Scientist: The target is a bacterial RelE/ParE family toxin from a type II toxin-antitoxin system. Its sequence is: MKFGKSDAKRGWDELCRTATANARRAFEVLRAQPCPFPETTRQHRLKGSLRSTTFDGQSYPLWQYEVTSGGRIWYCVDEAKRIVWLLHAGPKHPKATE

The starting binder is a nanobody: DVQLVESGGGSVQAGGSLRLSCAASGKLFSTYMMGWFRQAPGKEREGVAAGLNTVDTTYYADSVKGRFTVSLDNAENTVYLQMNSLKPEDTALYYCAALDAYKSSDFEPSAIDYWGQGTQVTVSS

Predicted complex (target, then binder):
Amino acid sequence: MKFGKSDAKRGWDELCRTATANARRAFEVLRAQPCPFPETTRQHRLKGSLRSTTFDGQSYPLWQYEVTSGGRIWYCVDEAKRIVWLLHAGPKHPKATE
Amino acid sequence: DVQLVESGGGSVQAGGSLRLSCAASGKLFSTYMMGWFRQAPGKEREGVAAGLNTVDTTYYADSVKGRFTVSLDNAENTVYLQMNSLKPEDTALYYCAALDAYKSSDFEPSAIDYWGQGTQVTVSS
């Protein structure tokens, strides 16, 4: 697991601090099965406008893992090098009025 | 609350260029996809272009690919649309839009959280 964006590292570190057990589980899941088949509601490819990302000059499918109730990890996988690239990690969005 | 304010619309002759800007006047999270829709008279509102810097993704309608470029400045909560090689069929009311990418991964009207008021683009032959 490597960080493709500085904001992903900051978001991951925050999850490790505020939701330690969930972050540990996410690390183990992404290490063991980053591209599950079949996909699940908790771990799946994104669709539509967000179905792919251009990372390091190459196009990859974009994946989502639900790390907490409402928190998200977005990542892509270099299968040839066996690297999981984290692009985003963050908690559930706060309400706009809070 | 969030308000989207468009600018840069106007009239131009075919082959010309325009640049649209849209600034968010409130707090908007970096996980919001921002982009543009357009609606010509008698037609349905259609997606034009959108982007999300967090995952380095851009989307373009086939009719504008190669001519239009969307870009986002997250620090200023601003999305731009550079429109080159304009054609009369690009004439429309252009709307800025923002979508919470946690809620939906597809930039479509029913998923949009915030709409701008629209700015008119008119391309004469």

Where does it sit?

Colleague: It covers the target's L46–L50 loop, a strand surface around W74 and H88, and the tail near H93. Numbering is sequential along each chain, not by an antibody scheme. All structures and binding changes here are computed predictions, not measurements.

Scientist: Call the best design so far the template. What do the binder substitutions V55L/D100N/Y102S do?

Colleague: V55 rests against target L62, W74 and L87, D100 hydrogen-bonds to target H93, and Y102 lies among target R72, W74, H88 and H93. The variant is predicted to bind far worse. It has no reliable pose, and the three effects cannot be separated.

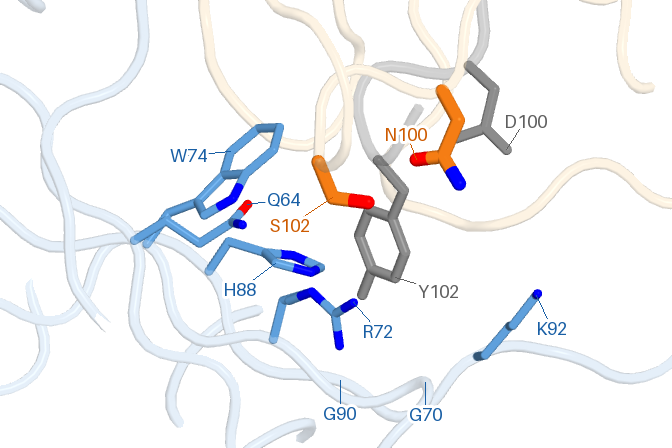
Y102S and D100N near target R72, W74 and H88, with old side chains gray, new ones orange and target residues blue. Here and below, any dashes link polar atoms that lie close in one sampled model; the text goes by what most predictions agree on, which may be fewer bonds.

Scientist: What about T57S?

Colleague: T57 touches target L50 and hydrogen-bonds to the target's S52 backbone. This variant is expected to be a stronger binder and becomes the template. Serine keeps the bond without the L50 contact, so threonine's methyl group may be unnecessary bulk.

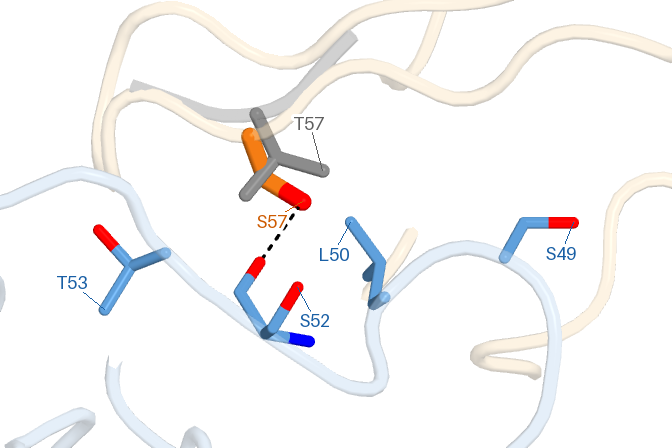
T57S beside target L50 and S52.

Scientist: And D56P/D100Q/S105W?

Colleague: D56 forms a salt bridge with target K5, D100 bonds to target H93, and S105 nestles into the target's L46–L50 loop. Far worse binding is predicted, with no dependable placement. Tryptophan might crowd the loop, but either accompanying substitution could contribute.

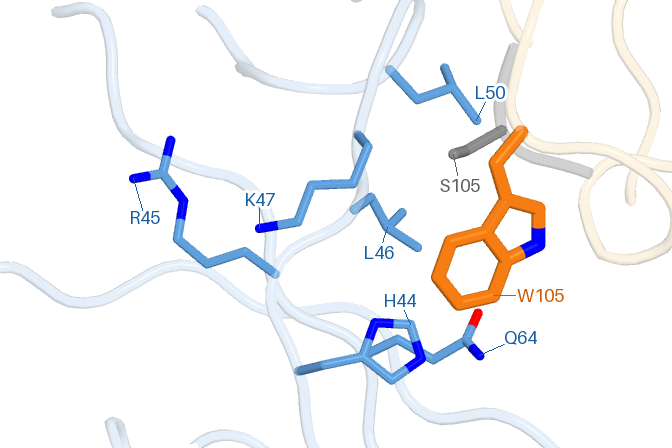
S105W overlaid on the earlier pose, near target L46, K47 and L50.

Scientist: How does K27Y/L52K/N53Y fare?

Colleague: K27 grazes target A96, L52 meets target L50 and W74, and N53's backbone bonds to target K5. The expectation is a much weaker binder, whose pose is uncertain. Putting lysine against a hydrophobic patch is one possible cost, though it is not isolated.

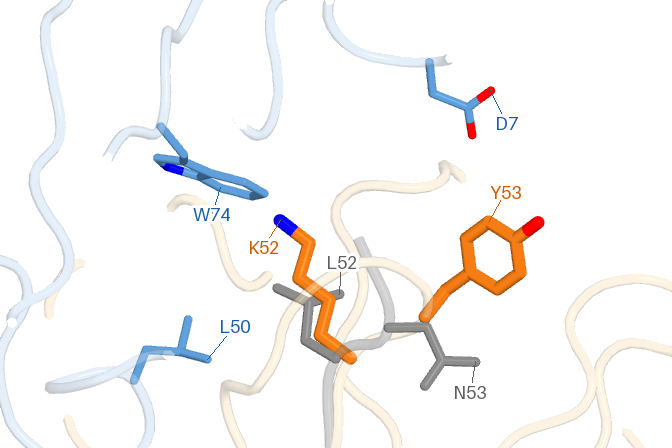
L52K and N53Y overlaid on the earlier pose, near target L50 and W74.

Scientist: What happens with Y59L?

Colleague: Y59 leans on target S49. The variant is predicted to bind much worse. Leucine still reaches S49, but binder S57 loses its bond to target S52, and binder S105 leaves target L46. The ring may support the surrounding interface.

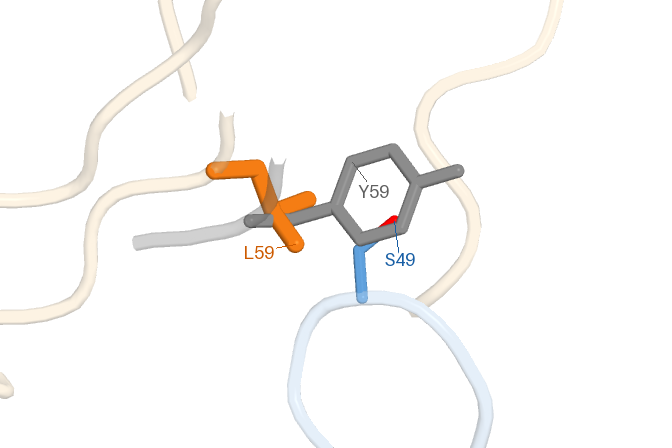
Y59L beside target S49.

Scientist: And D56N?

Colleague: D56 pairs with the charge of target K5. Predicted binding is about the same, so the template keeps aspartate. Asparagine hydrogen-bonds to K5, and its backbone to target T53, suggesting that neutral bonds can replace the salt bridge.

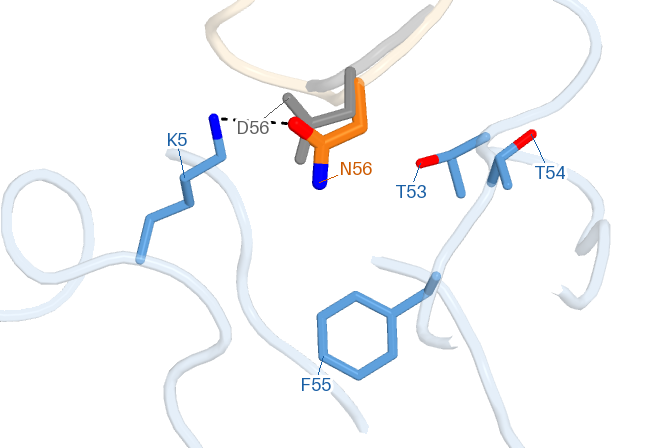
D56N near target K5 and T53.

Scientist: What does S105N do?

Colleague: S105 touches target L46 and L50 and bonds to that loop's backbone. This is expected to be a weaker binder. Asparagine keeps those bonds but shifts its packing from target L50 to K47, while binder D106 loses a bond to target S49, which may explain the cost.

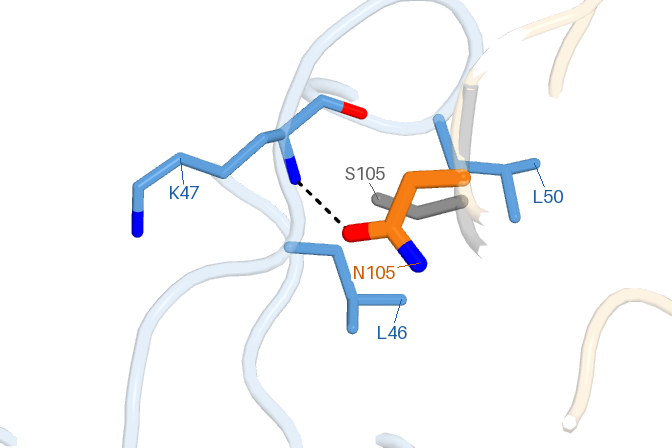
S105N beside target L46, K47 and L50.

Scientist: How about L52V/V55M/F107N?

Colleague: L52 and V55 cover the hydrophobic patch around target W74, and F107's backbone bonds to target S49. The variant is predicted to bind far worse. No trustworthy pose emerges, so contacts cannot identify the cause.

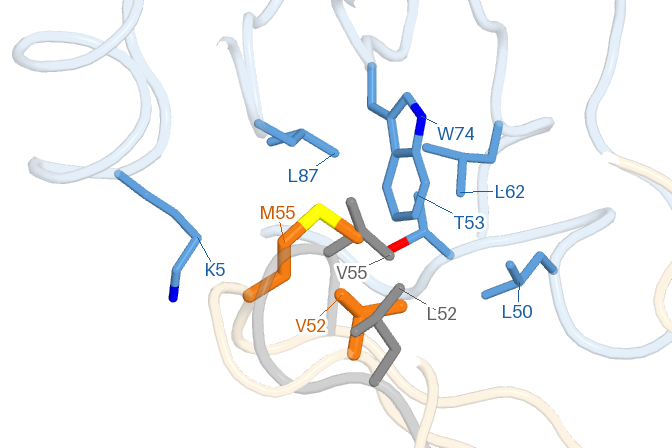
V55M and L52V near target L50, L62, W74 and L87.

Scientist: And L28I/F29P/S105N?

Colleague: L28 has no steady target contact, F29 touches target H93 and P94, and S105 holds the target's L46–L50 loop. Better binding is predicted, and all three enter the template. P29 lies along target P94, K95 and A96, I28 brushes A96, and binder Y32 gains contacts with target K95 and A96. N105 touches target L46, K47 and L50. Since S105N alone is unfavorable, the gain probably involves the CDR1 pair fitting the tail, though neither member is isolated.

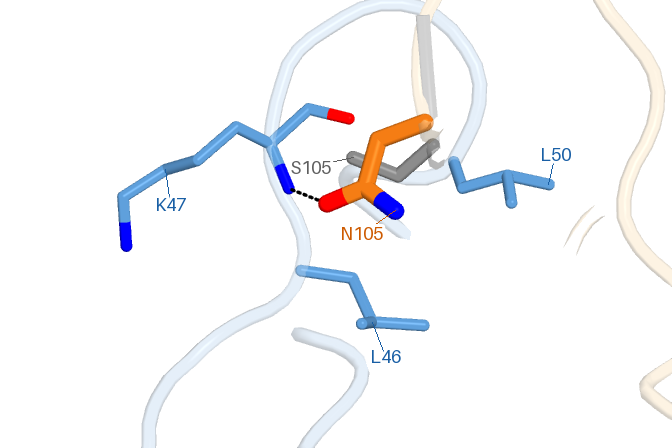
S105N in this combination, near target L46, K47 and L50.

Scientist: What comes of M33I?

Colleague: M33 contacts target S49 and L50. The variant is expected to be a stronger binder and is the new template. Isoleucine keeps only L50, which binder S57 and Y59 now also touch, while binder L52 loosens its contacts. Binder N105 gains a bond to the target's G48 backbone. The shorter, branched side chain may let that loop settle closer.

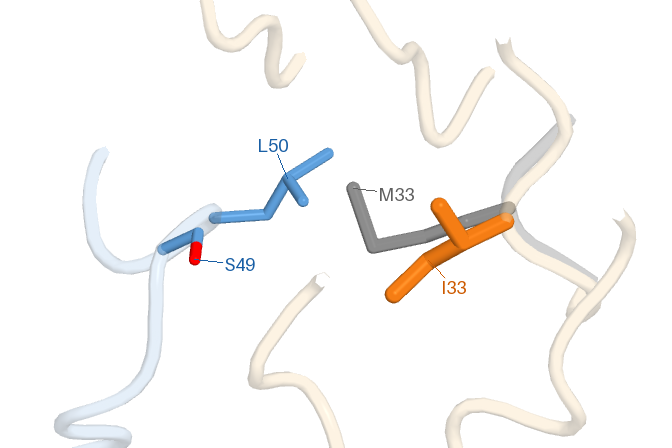
M33I beside target S49 and L50.

Scientist: And N105K?

Colleague: N105 hydrogen-bonds to the target backbone at G48, S49 and L50. With lysine, the design is predicted to bind worse. It reaches target L46 and W74 but retains only the S49 bond, so the packing apparently fails to repay the lost bonds.

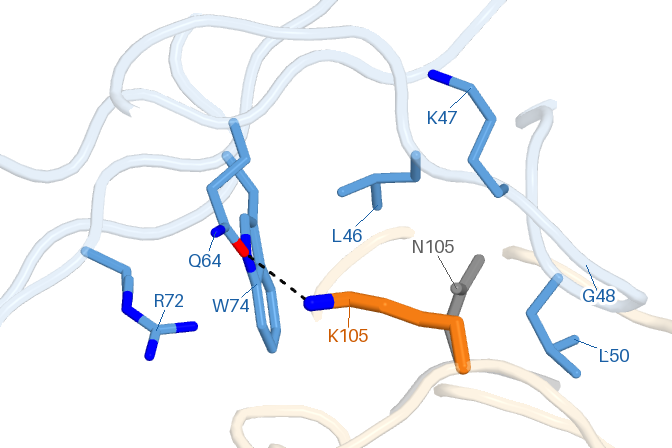
N105K near target L46, G48, L50 and W74.

Scientist: What about F107E?

Colleague: F107 bonds to target S49 through its backbone. A far weaker binder is expected. Glutamate adds contacts with target G48 and S49, yet binder N53 loses target K5 and binder S57 loses target L50. The local contacts do not explain the drop; perhaps phenylalanine supports CDR3's shape.

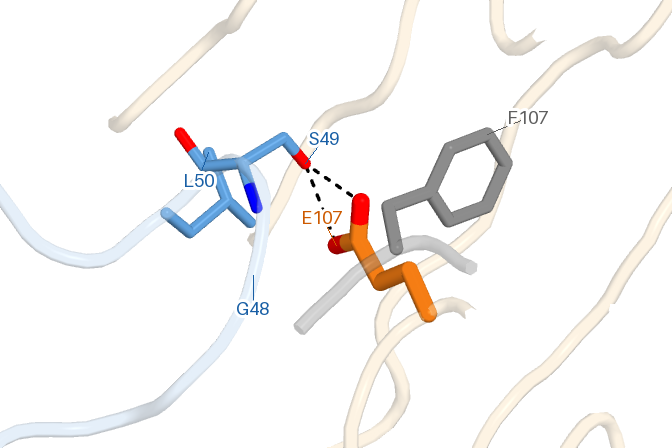
F107E near target G48, S49 and L50, with the old binder overlaid on the new pose.

Scientist: How does Y59S compare?

Colleague: Y59 now rests on target S49 and L50. This variant is predicted to bind much worse. Serine hydrogen-bonds to S49 but misses L50, and neighboring CDR2 contacts slip. As with leucine, losing the broad ring seems to unsettle the region.

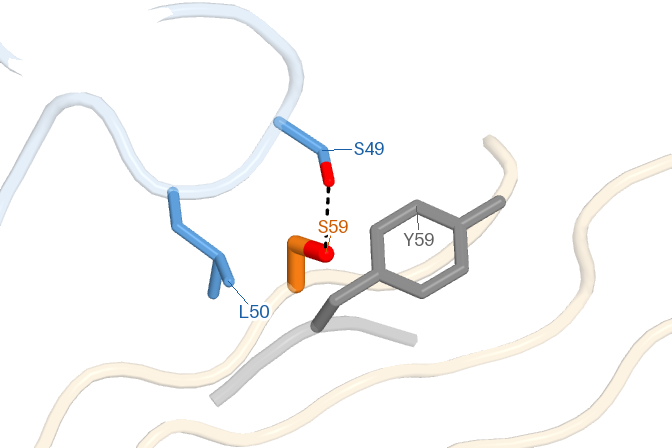
Y59S beside target S49 and L50.

Scientist: And L52M?

Colleague: In this template, L52 only skims target L50 and W74. Expected binding is essentially unchanged, and leucine stays. Methionine presses against W74, suggesting room for another hydrophobic side chain of similar size.

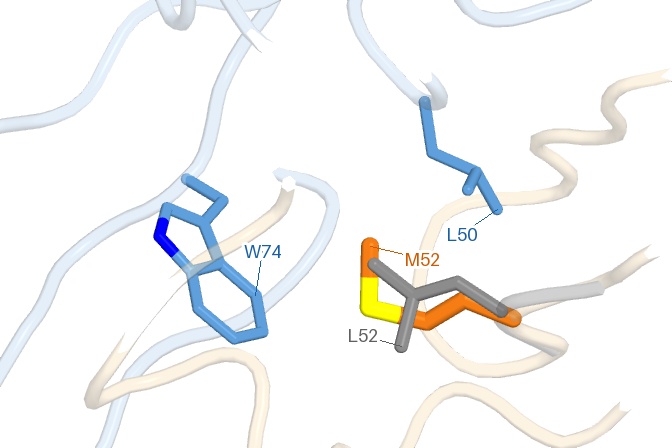
L52M near target L50 and W74.

Scientist: What does A50W do?

Colleague: Binder A50 lightly touches target L50. The prediction is worse binding. Tryptophan contacts and hydrogen-bonds to target S49, but binder V55 leaves target W74 and binder N53 loses target K5. Its bulk probably displaces CDR2.

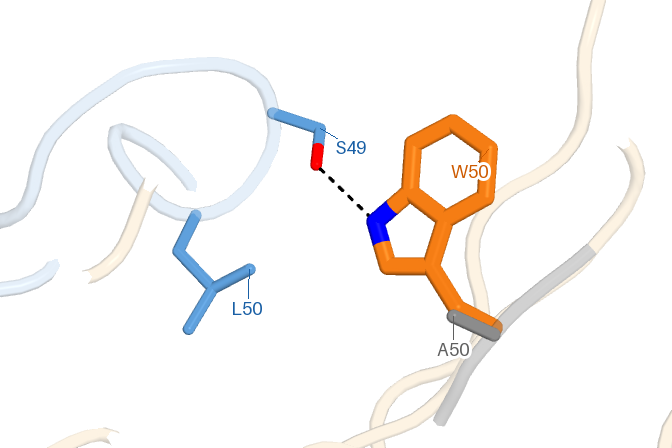
A50W beside target S49 and L50.

Scientist: And T31V?

Colleague: T31 sits against target W74. The variant is expected to be a weaker binder. Valine keeps that contact, but binder D1, K27 and P29 lose contacts along the target's tail. The two side chains are similar in shape, so the hydroxyl may help position CDR1.

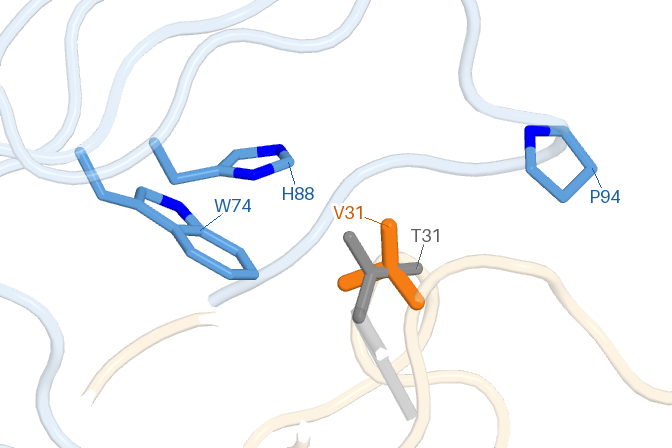
T31V near target W74, H88 and P94.

Scientist: What about Y102L?

Colleague: Y102 fits among target G71, R72, W74, H88, H93 and P94, hydrogen-bonding to H88. Binding is predicted to be far worse. Leucine retains only W74, probably because it lacks both the ring to fill this pocket and the hydroxyl to bond within it.

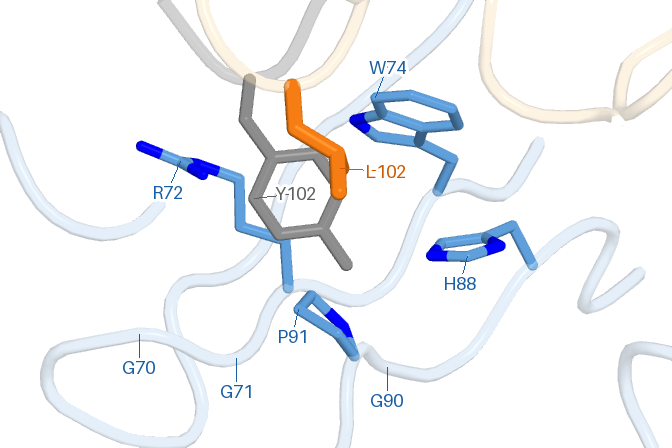
Y102L among target G71, R72, W74 and H88.

Scientist: And N105G?

Colleague: N105 bonds along the target's G48–L50 backbone. A much weaker binder is expected. Glycine scarcely reaches target K47, and binder D106 loses its bonds to target S49. Removing the side chain and adding flexibility likely loosens this part of CDR3.

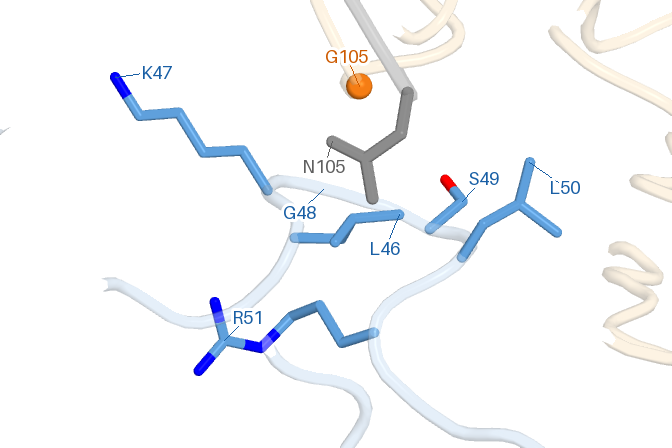
N105G near target K47, G48, S49 and L50.

Scientist: Which design is best overall?

Colleague: The one carrying L28I/F29P/M33I/T57S/S105N, which is predicted to bind far better than the start, with a confidently modelled interface: DVQLVESGGGSVQAGGSLRLSCAASGKIPSTYIMGWFRQAPGKEREGVAAGLNTVDSTYYADSVKGRFTVSLDNAENTVYLQMNSLKPEDTALYYCAALDAYKSNDFEPSAIDYWGQGTQVTVSS

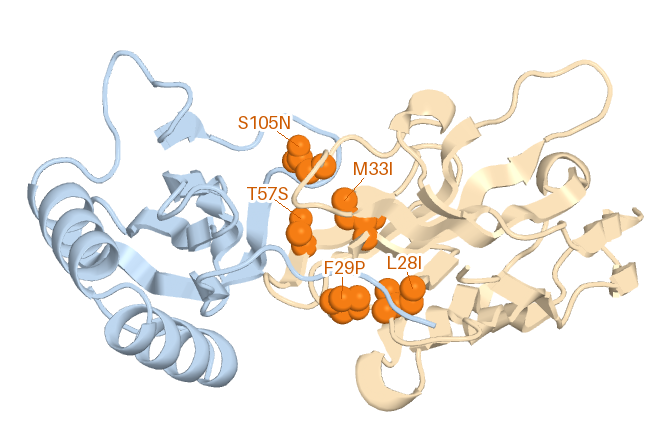
The final complex, with the target pale blue, the binder pale orange and side chains that differ from the start as orange spheres.

Scientist: So what does this target want from a binder?

Colleague: The predictions favor tyrosine at binder position 102, filling the pocket by target W74 and H88, and tyrosine at 59, against target S49 and L50. Around that same target loop, they favor compact binder residues, I33, A50 and S57, along with phenylalanine at 107 and a small hydrogen-bonding side chain, serine or asparagine, at 105. Toward the target's tail, they favor binder I28 and P29 together, with T31 retained. Binder V55 covers the hydrophobic strand surface, though its contribution is never isolated.

Binder position 52 tolerates methionine, and 56 tolerates asparagine. The predictions argue against removing the binder's rings at 59, 102 or 107, adding tryptophan at 50, or placing glycine or lysine at 105. A new local contact is no guarantee of better predicted binding when contacts elsewhere slip.